# Fitting a minibinder to a SLOW GROWTH 1-like protein

The target is an *Actinidia rufa* protein annotated as similar to SLOW GROWTH 1, and this sequence may be just one domain of it.

Target sequence: MIRGFSKSPTPSESLSVYNYMVQFGVPVDHFTYPFVLTTCARLGEVRLGRRFHCEVVRNDFDSDLFVVNALMQFYGSCGCFRDACQVFDESPVRDVVT

Starting minibinder: SFKEIVKLIRKLLRMIIGVLESGEPGSREMVASLLRSVILFLKIAVKEDGEKAKDVIKEVQSFLNKLIPKFSGHEVNELRKAKNKVKKLAQ

The two are predicted to dock like this:
């Protein structure tokens, strides 16, 4: 759905779509978090992105390599390089690449 | 700091090897995503210290050159695309 637009949505449109999904109980998937984290990076919304990081862990998406990579990209784009390193180091995906 | 950026790049390179060796469905999309992250952090490294970044760029170039002949299939196209992007960063 989110990627079905004829053109890329603006950051505020992206967050509105996410809020709509939550409001109507639409399940999140491994495309949801990369989408909203990219939006947070573009808006400079570091606190909101950290909240999504908590959601990733709470919903057990921290074993999904696409989601982990999106978190690394988000923190890297925000200049939070220590956090970016920690995401990988603490993630179950290390077991796949070790 | 610059050291942390280099650590991130090296972690990403190890992740790419793991995905390529796994042979799991969806490996092409995953390798493409990880390579985009490598390019992102290389660009940041260049902004932080362009002279030191030259060594990191060479390390990534060597990595890609070693992997491309070892693999066949759609994943190799992603490695070749990344090789071209990294070459532009070296200029």
């Amino acid at each position: 759905m989110i990627r079905g637009f004829s053109k890329s949505p603006t950051p505020s449109e992206s967050l509105s779509v996410y809020n709509y999904m939550v409001q109507f109980g639409v399940p999140v998937d491994h495309f949801t978090y990369p989408f909203v984290l990219t939006t947070c990076a573009r808006l400079g919304e570091v606190r909101l992105g950290r909240r999504f990081h908590c959601e990733v862990v709470r919903n057990d998406f921290d074993s999904d390599l696409f989601v982990v990579n999106a978190l690394m990209q988000f923190y890297g784009s925000c200049g939070c390089f220590r956090d970016a390193c920690q995401v990988f180091d603490e993630s179950p995906v290390r077991d796949v690449v070790t | 700091s610059f050291k942390e950026i280099v650590k991130l790049i090296r972690k990403l390179l190890r992740m790419i090897i793991g995905v390529l060796e796994s042979g799991e469905p969806g490996s092409r999309e995953m390798v493409a995503s990880l390579l985009r992250s490598v390019i992102l952090f290389l660009k940041i490294a260049v902004k932080e210290d362009g002279e030191k970044a030259k060594d990191v760029i060479k390390e990534v170039q060597s990595f890609l050159n070693k992997l491309i002949p070892k693999f066949s299939g759609h994943e190799v196209n992603e490695l070749r695309k990344a090789k071209n992007k990294v070459k532009k960063l070296a200029q």

The site is mostly helical. The binder's first helix lies across target Met72, Phe81, Cys85 and Phe88, with salt bridges to Arg82 and Asp89. Its second runs from target Leu65 and Phe66, past polar Asn69 and Gln73, to Gly76 and Phe81.

All structures here are modeled, so every effect on binding is a prediction, not a measurement. Each design mutates the parent, the best binder so far, and is compared with it.

## The first helix at target Phe81, and the helix alongside

The first design changes isoleucine 5 to valine and methionine 30 to phenylalanine. Binder Ile5 rests on target Phe81, and Met30 on target Leu65 and Phe66. Taken together, the mutations are predicted to disfavor binding strongly. The binder cannot be placed reliably, so contacts offer no explanation.

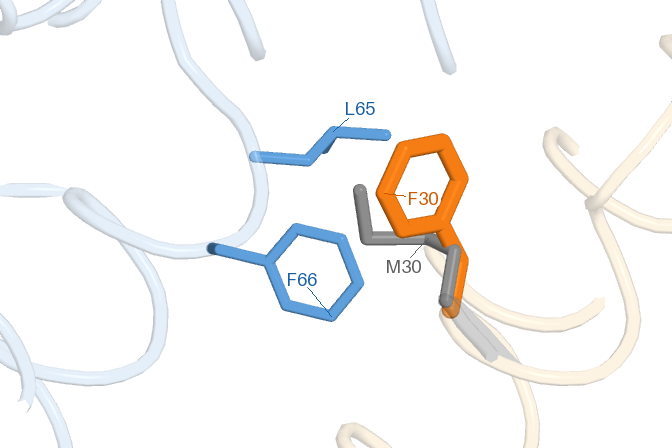
Methionine 30 to phenylalanine beside target Leu65 and Phe66, with the old side chain gray, the new one orange and target residues blue. In every panel, a dashed line is a polar contact in that particular model; the discussion ignores those that don't recur across predictions.

Next come leucine 8 to phenylalanine and arginine 14 to valine. Binder Leu8 sits among target Phe81, Ala84 and Cys85, while Arg14 grazes target Val97. The predicted verdict is a badly impaired binder. Its placement is uncertain; the ring may be too bulky, but the mutations cannot be separated.

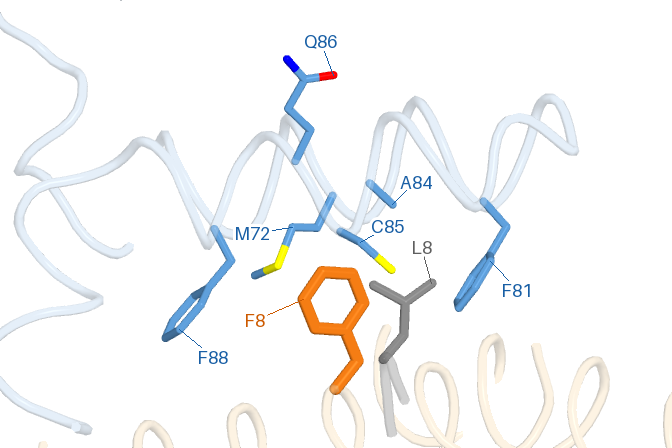
Leucine 8 to phenylalanine among target Met72, Phe81, Ala84, Cys85 and Phe88.

Here leucine 8 to methionine is examined alone, in that same niche. Predicted binding is greatly diminished, and no dependable pose emerges. Since methionine is also hydrophobic, the niche probably selects for leucine's shape.

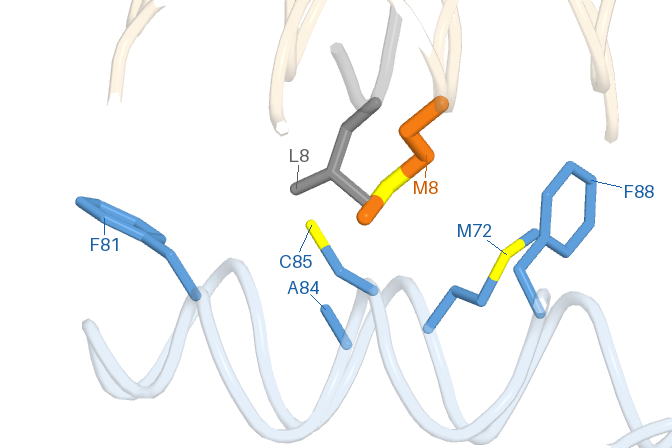
Leucine 8 to methionine near target Phe81, Ala84 and Cys85.

The next model combines arginine 14 to serine, leucine 40 to histidine and phenylalanine 41 to leucine. The old residues respectively skim target Val97, lean on Gln73 and cover Gly76. The combination is predicted to impair binding severely. There is no trustworthy pose to read, though glycine leaves an open surface that a ring may cover better than leucine.

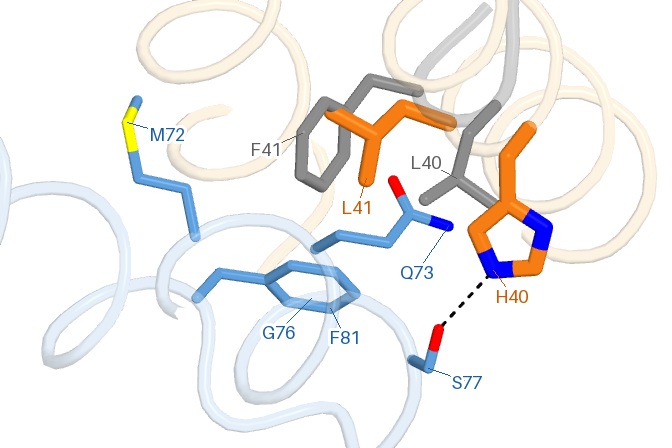
Leucine 40 to histidine and phenylalanine 41 to leucine, opposite target Gln73, Gly76 and Phe81.

Leucine 8 to isoleucine, in the target's Phe81 niche, comes with serine 33 to isoleucine and arginine 36 to glutamine. Binder Ser33 touches target Phe66 and hydrogen-bonds to Asn69; binder Arg36 brushes target Gln73. As a set, these are expected to disfavor binding. The pose is unresolved, but altered branching at position 8 or loss of the serine hydroxyl could contribute.

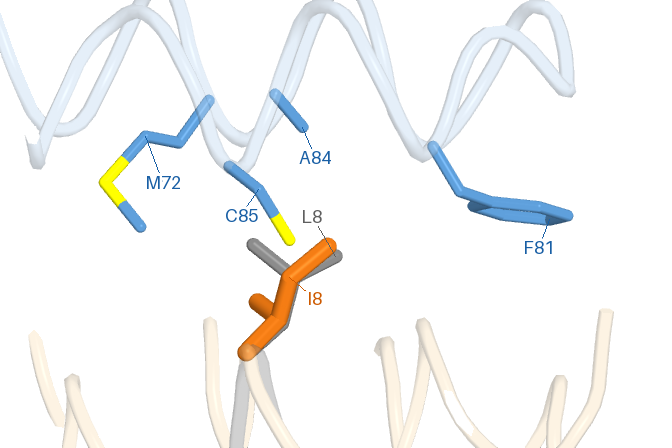
Leucine 8 to isoleucine, laid onto the parent's pose, with target Met72, Phe81, Ala84 and Cys85.

## Charged side chains around the interface

Glutamate 29 to leucine replaces an acid lying against target Phe66. The computed verdict is an impaired binder. Leu29 still meets that ring, but binder Glu4 loses its packing against target Arg82, and binder Leu8 against target Phe81. The cost may therefore lie in how the other helix settles.

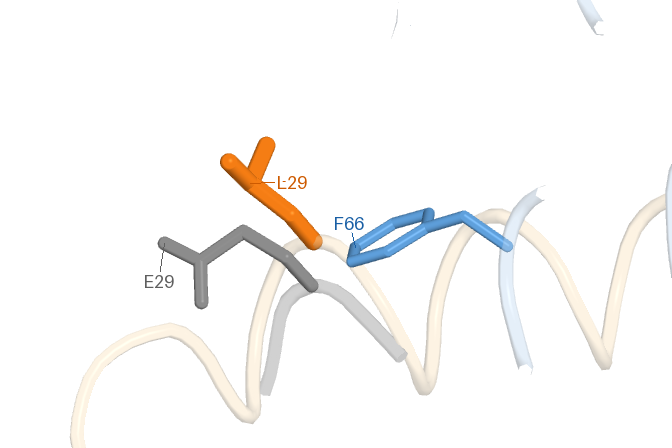
Glutamate 29 to leucine beside target Phe66.

Here we examine leucine 8 to aspartate, in the Phe81 niche, with arginine 36 to histidine, at the fringe of target Gln73. Modeled binding is diminished. The binder shifts, and its Asp8 meets target Phe88 and pairs with Arg94, close to the like-charged Asp89. Binder Ile5 leaves target Phe81, and Lys11 loses its bridge to target Asp89. Plausibly, the hydrophobic niche cannot accommodate a charge.

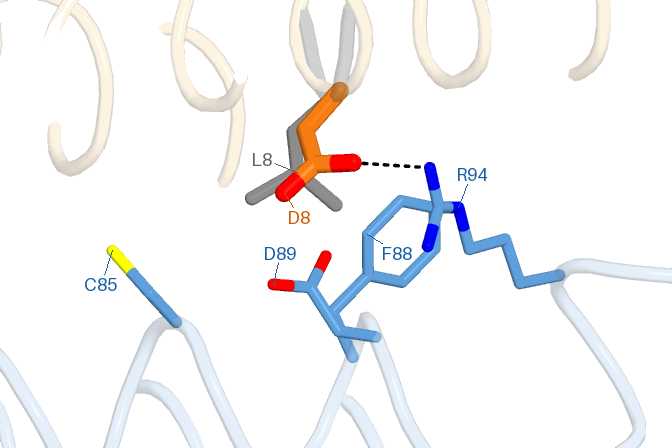
Leucine 8 to aspartate, with the parent laid onto the new pose, near target Phe88, Asp89 and Arg94.

## The second helix, from target Leu65 to Ser77

The next design makes methionine 30 to valine, arginine 36 to glutamate and leucine 40 to phenylalanine. Met30 contacts target Leu65 and Phe66, while Leu40 and, marginally, Arg36 touch target Gln73. Taken together, they are predicted to favor binding, and this becomes the parent. Val30 and Glu36 keep the old partners, Phe40 spreads across target Gln73, Gly76 and Ser77, and binder Phe41 gains target Phe81. Broader aromatic coverage is a plausible reason, though no mutation is isolated.

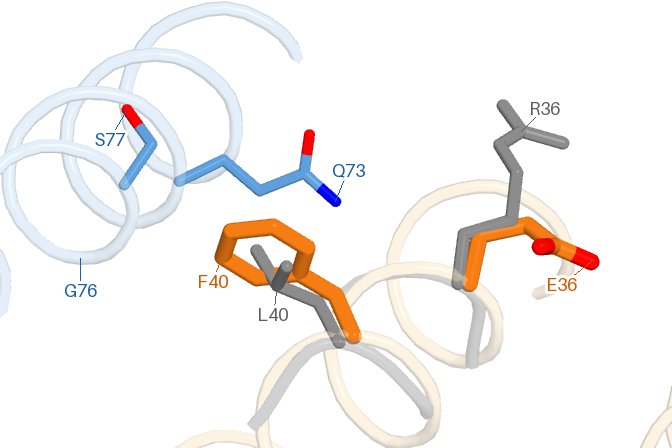
Leucine 40 to phenylalanine and arginine 36 to glutamate, facing target Gln73, Gly76 and Ser77.

Valine 30 to leucine revisits the contact with target Leu65 and Phe66. The predicted verdict is an improved binder, and Leu30 is carried forward. It keeps both partners, while binder Glu4 picks up target Phe81. Leucine's extra reach probably fills this hydrophobic patch more snugly.

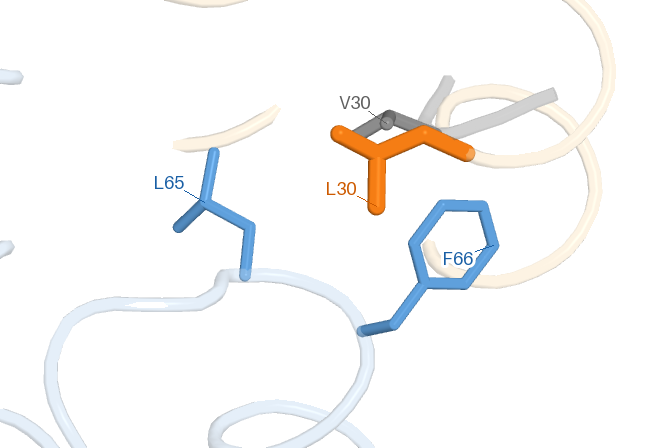
Valine 30 to leucine against target Leu65 and Phe66.

## Both helices, around target Phe88 and Asn69

Here the mutations are arginine 14 to tyrosine, leucine 30 to alanine and isoleucine 44 to valine. In this parent, those residues meet target Phe88, the Leu65 and Phe66 pair, and Phe81, respectively. Predicted binding is sharply diminished. Tyr14 only grazes target Val97 and Ala30 scarcely reaches its patch, although Val44 keeps its partner. Lost packing at positions 14 and 30 seems the likeliest cause.

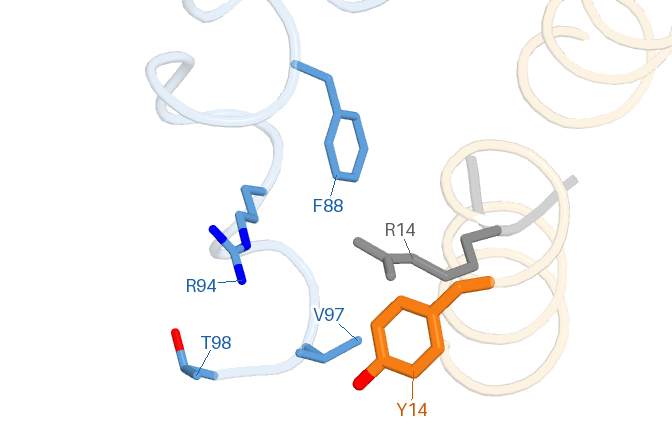
Arginine 14 to tyrosine near target Phe88, Arg94, Val97 and Thr98.

Modeled next are lysine 11 to leucine and phenylalanine 41 to tryptophan. Lys11 lies along target Cys85 and Phe88 and forms a salt bridge with Asp89; Phe41 contacts target Met72, Gly76 and Phe81. The pair is predicted to impair binding greatly. Leu11 retains only Phe88, and Trp41 trades Met72 for target Ala84. Binder Lys7 takes over the bridge, but Leu8, Arg14 and Glu29 lose packing contacts, suggesting a disturbed fit along both helices.

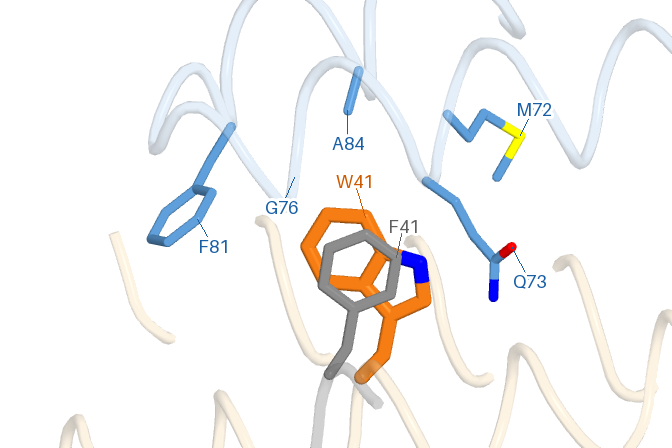
Phenylalanine 41 to tryptophan among target Met72, Gly76, Phe81 and Ala84.

Leucine 34 to serine alters a side chain resting on target Asn69. Taken on its own, it is predicted to disfavor binding strongly. Ser34 hydrogen-bonds to Asn69, but binder Ser33 loses its backbone hydrogen bond to that residue, and binder Arg14 leaves target Phe88. The new bond apparently cannot repay the loss of leucine's bulk.

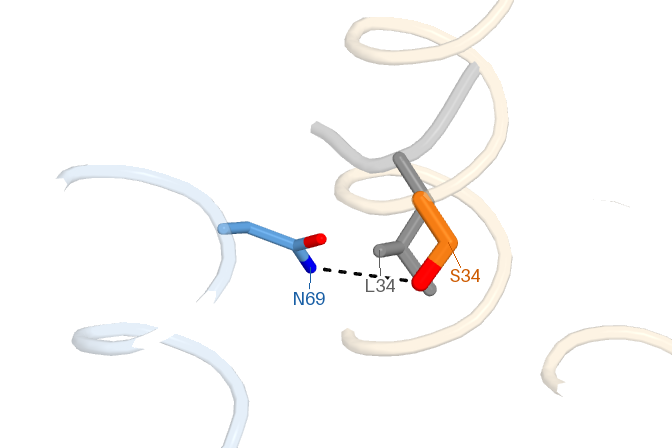
Leucine 34 to serine beside target Asn69.

Lysine 11 to tyrosine, leucine 12 to glutamine and methionine 15 to glutamine come together. Lys11 meets target Cys85, Phe88 and Asp89, Leu12 touches target Met72, and Met15 lies on target Val68 and Phe88. The computed verdict is a much poorer binder. Tyr11 contacts target Met72 and Phe88, Gln12 adds a hydrogen bond to target Asn69, and Gln15 moves to target Leu65 and Val97. Burying polar amides in hydrophobic surroundings may be the cost.

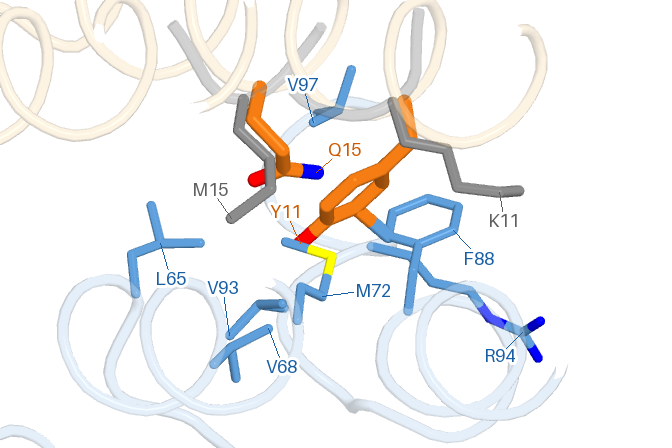
Methionine 15 to glutamine and lysine 11 to tyrosine, with target Leu65, Val68, Met72, Phe88 and Val97.

Here we examine leucine 30 to glutamine, on target Leu65 and Phe66, with serine 37 to valine, where the hydroxyl bonds to target Asn69. Modeled binding is greatly diminished. Gln30 keeps only Leu65, and Val37 touches target Asn69 and Gln73 without hydrogen bonding. Either mismatch could be responsible: a polar group on a greasy patch, or a greasy one among amides.

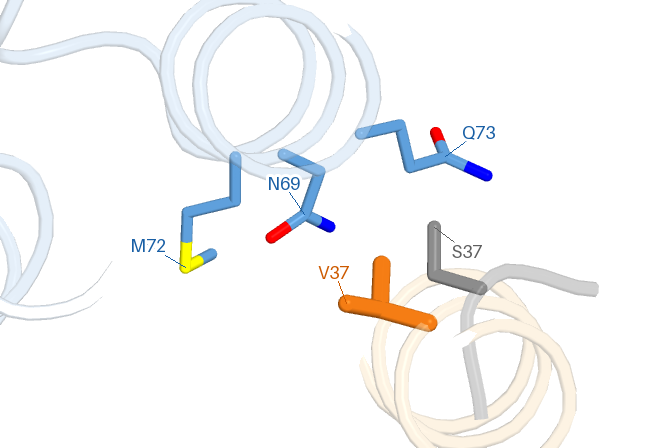
Serine 37 to valine near target Asn69, Met72 and Gln73.

## The leucines facing target Ala84 and Asn69

The next model carries only leucine 8 to tyrosine, amid target Phe81, Ala84 and Cys85. It is predicted to impair binding severely. No reliable placement is found; as with phenylalanine, a ring may simply not fit.

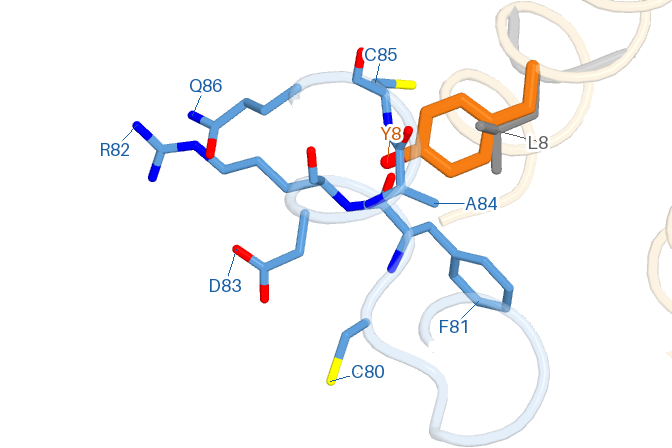
Leucine 8 to tyrosine, laid onto the parent's pose, beside target Phe81, Arg82, Ala84 and Cys85.

Leucine 34 to isoleucine rearranges the side chain lying on target Asn69. By itself, it appears binding-neutral in the model, and the parent stays. Ile34 keeps the contact, and binder Met15 also reaches Asn69. Compared with serine, this suggests that nonpolar bulk matters more here than branching.

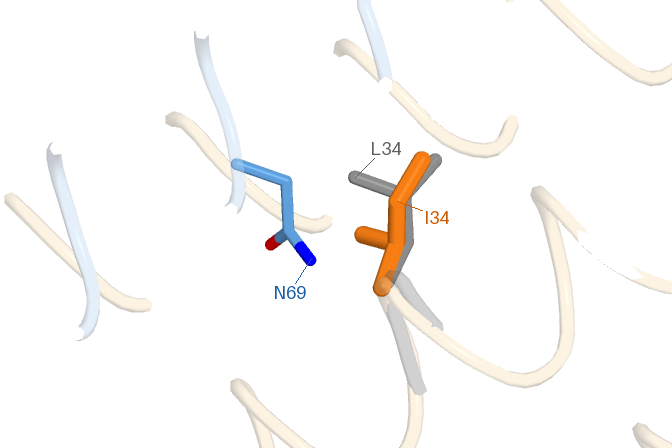
Leucine 34 to isoleucine against target Asn69.

## Polar partners at target Asp89 and Gln73

Lysine 11 to tyrosine now accompanies glycine 18 to serine. Lys11 lies on target Cys85 and Phe88 and pairs with Asp89, while Gly18 has no steady partner. The predicted verdict is an improved binder, and both mutations enter the parent. Tyr11 contacts target Met72, Cys85, Phe88 and Asp89, hydrogen-bonding to the last, and Ser18 reaches target Val97. Binder Lys7 gains target Cys85, and Arg14 gains target Thr98.

Tyrosine may broaden the packing while preserving a polar link, though Ser18 could share the credit. Its earlier poor showing probably reflects the accompanying glutamines.

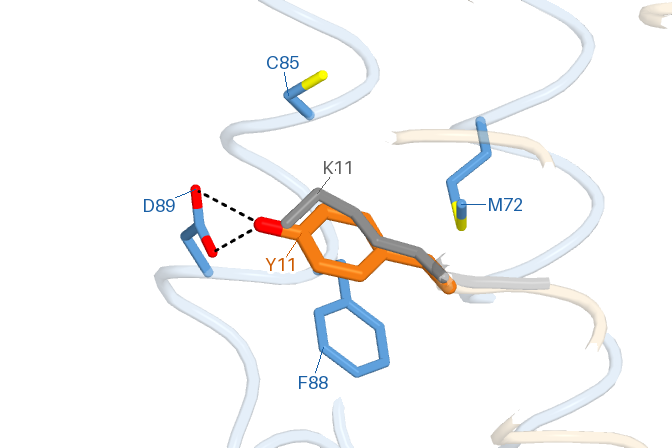
Lysine 11 to tyrosine among target Met72, Cys85, Phe88 and Asp89.

Here we examine isoleucine 5 to valine, serine 37 to threonine and asparagine 77 to aspartate. Ile5 touches target Phe81, Ser37 hydrogen-bonds to target Asn69 and Gln73, and binder Asn77, on the fourth helix, makes no lasting contact. Predicted binding is essentially unaffected, so the parent stays. Val5 keeps Phe81, Thr37 bonds only to Asn69, and Asp77 remains unengaged. Valine's apparent tolerability points to Phe30 as the trouble in the first design, although the backgrounds differ.

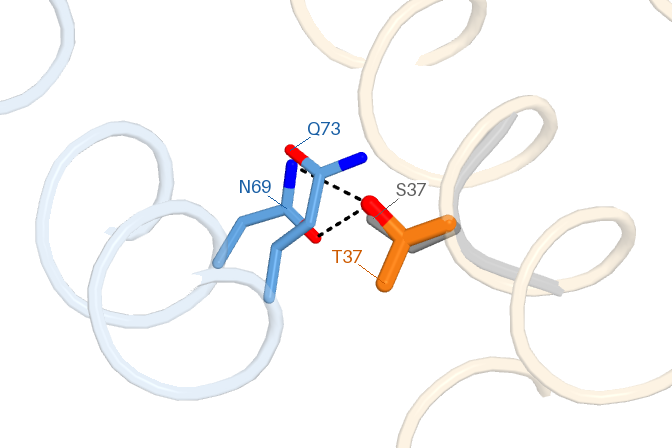
Serine 37 to threonine beside target Asn69 and Gln73.

## The whole interface

The best design carries Tyr11, Ser18, Leu30, Glu36 and Phe40, and is predicted to bind far better than the starting binder, with a confidently modeled interface.

Final sequence: SFKEIVKLIRYLLRMIISVLESGEPGSRELVASLLESVIFFLKIAVKEDGEKAKDVIKEVQSFLNKLIPKFSGHEVNELRKAKNKVKKLAQ

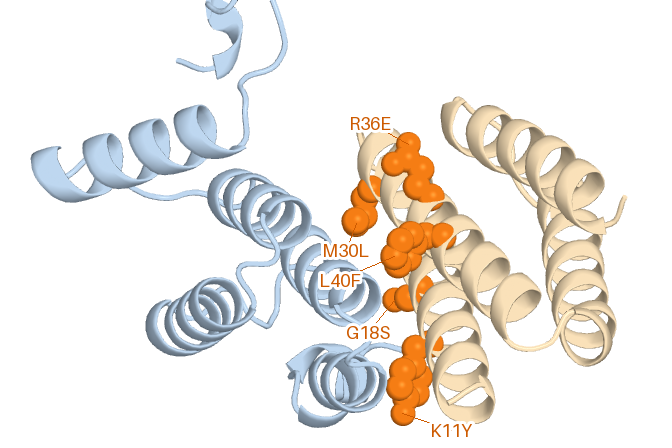
The final complex, with the target pale blue, the binder pale orange and side chains that differ from the start as orange spheres.

On the binder's first helix, the predictions favor leucine at position 8, against target Phe81, Ala84 and Cys85. Every design replacing it fares worse, including methionine and tyrosine alone. They also favor Tyr11, spanning target Met72 to Asp89, together with Ser18 at target Val97, and hydrophobic side chains at positions 12 and 15. Binder Glu4 keeps a salt bridge to target Arg82, though its value is untested.

On the second helix, they favor leucine at position 30 for target Leu65 and Phe66, and leucine or isoleucine at 34 against target Asn69. Evidence from combined mutations supports a small hydroxyl-bearing residue at 37, also for Asn69, and phenylalanines at 40 and 41 over target Gly76.

The predictions argue against rings or charge at position 8, and against shrinking the central hydrophobic side chains or making them polar, even when that offers a new hydrogen bond.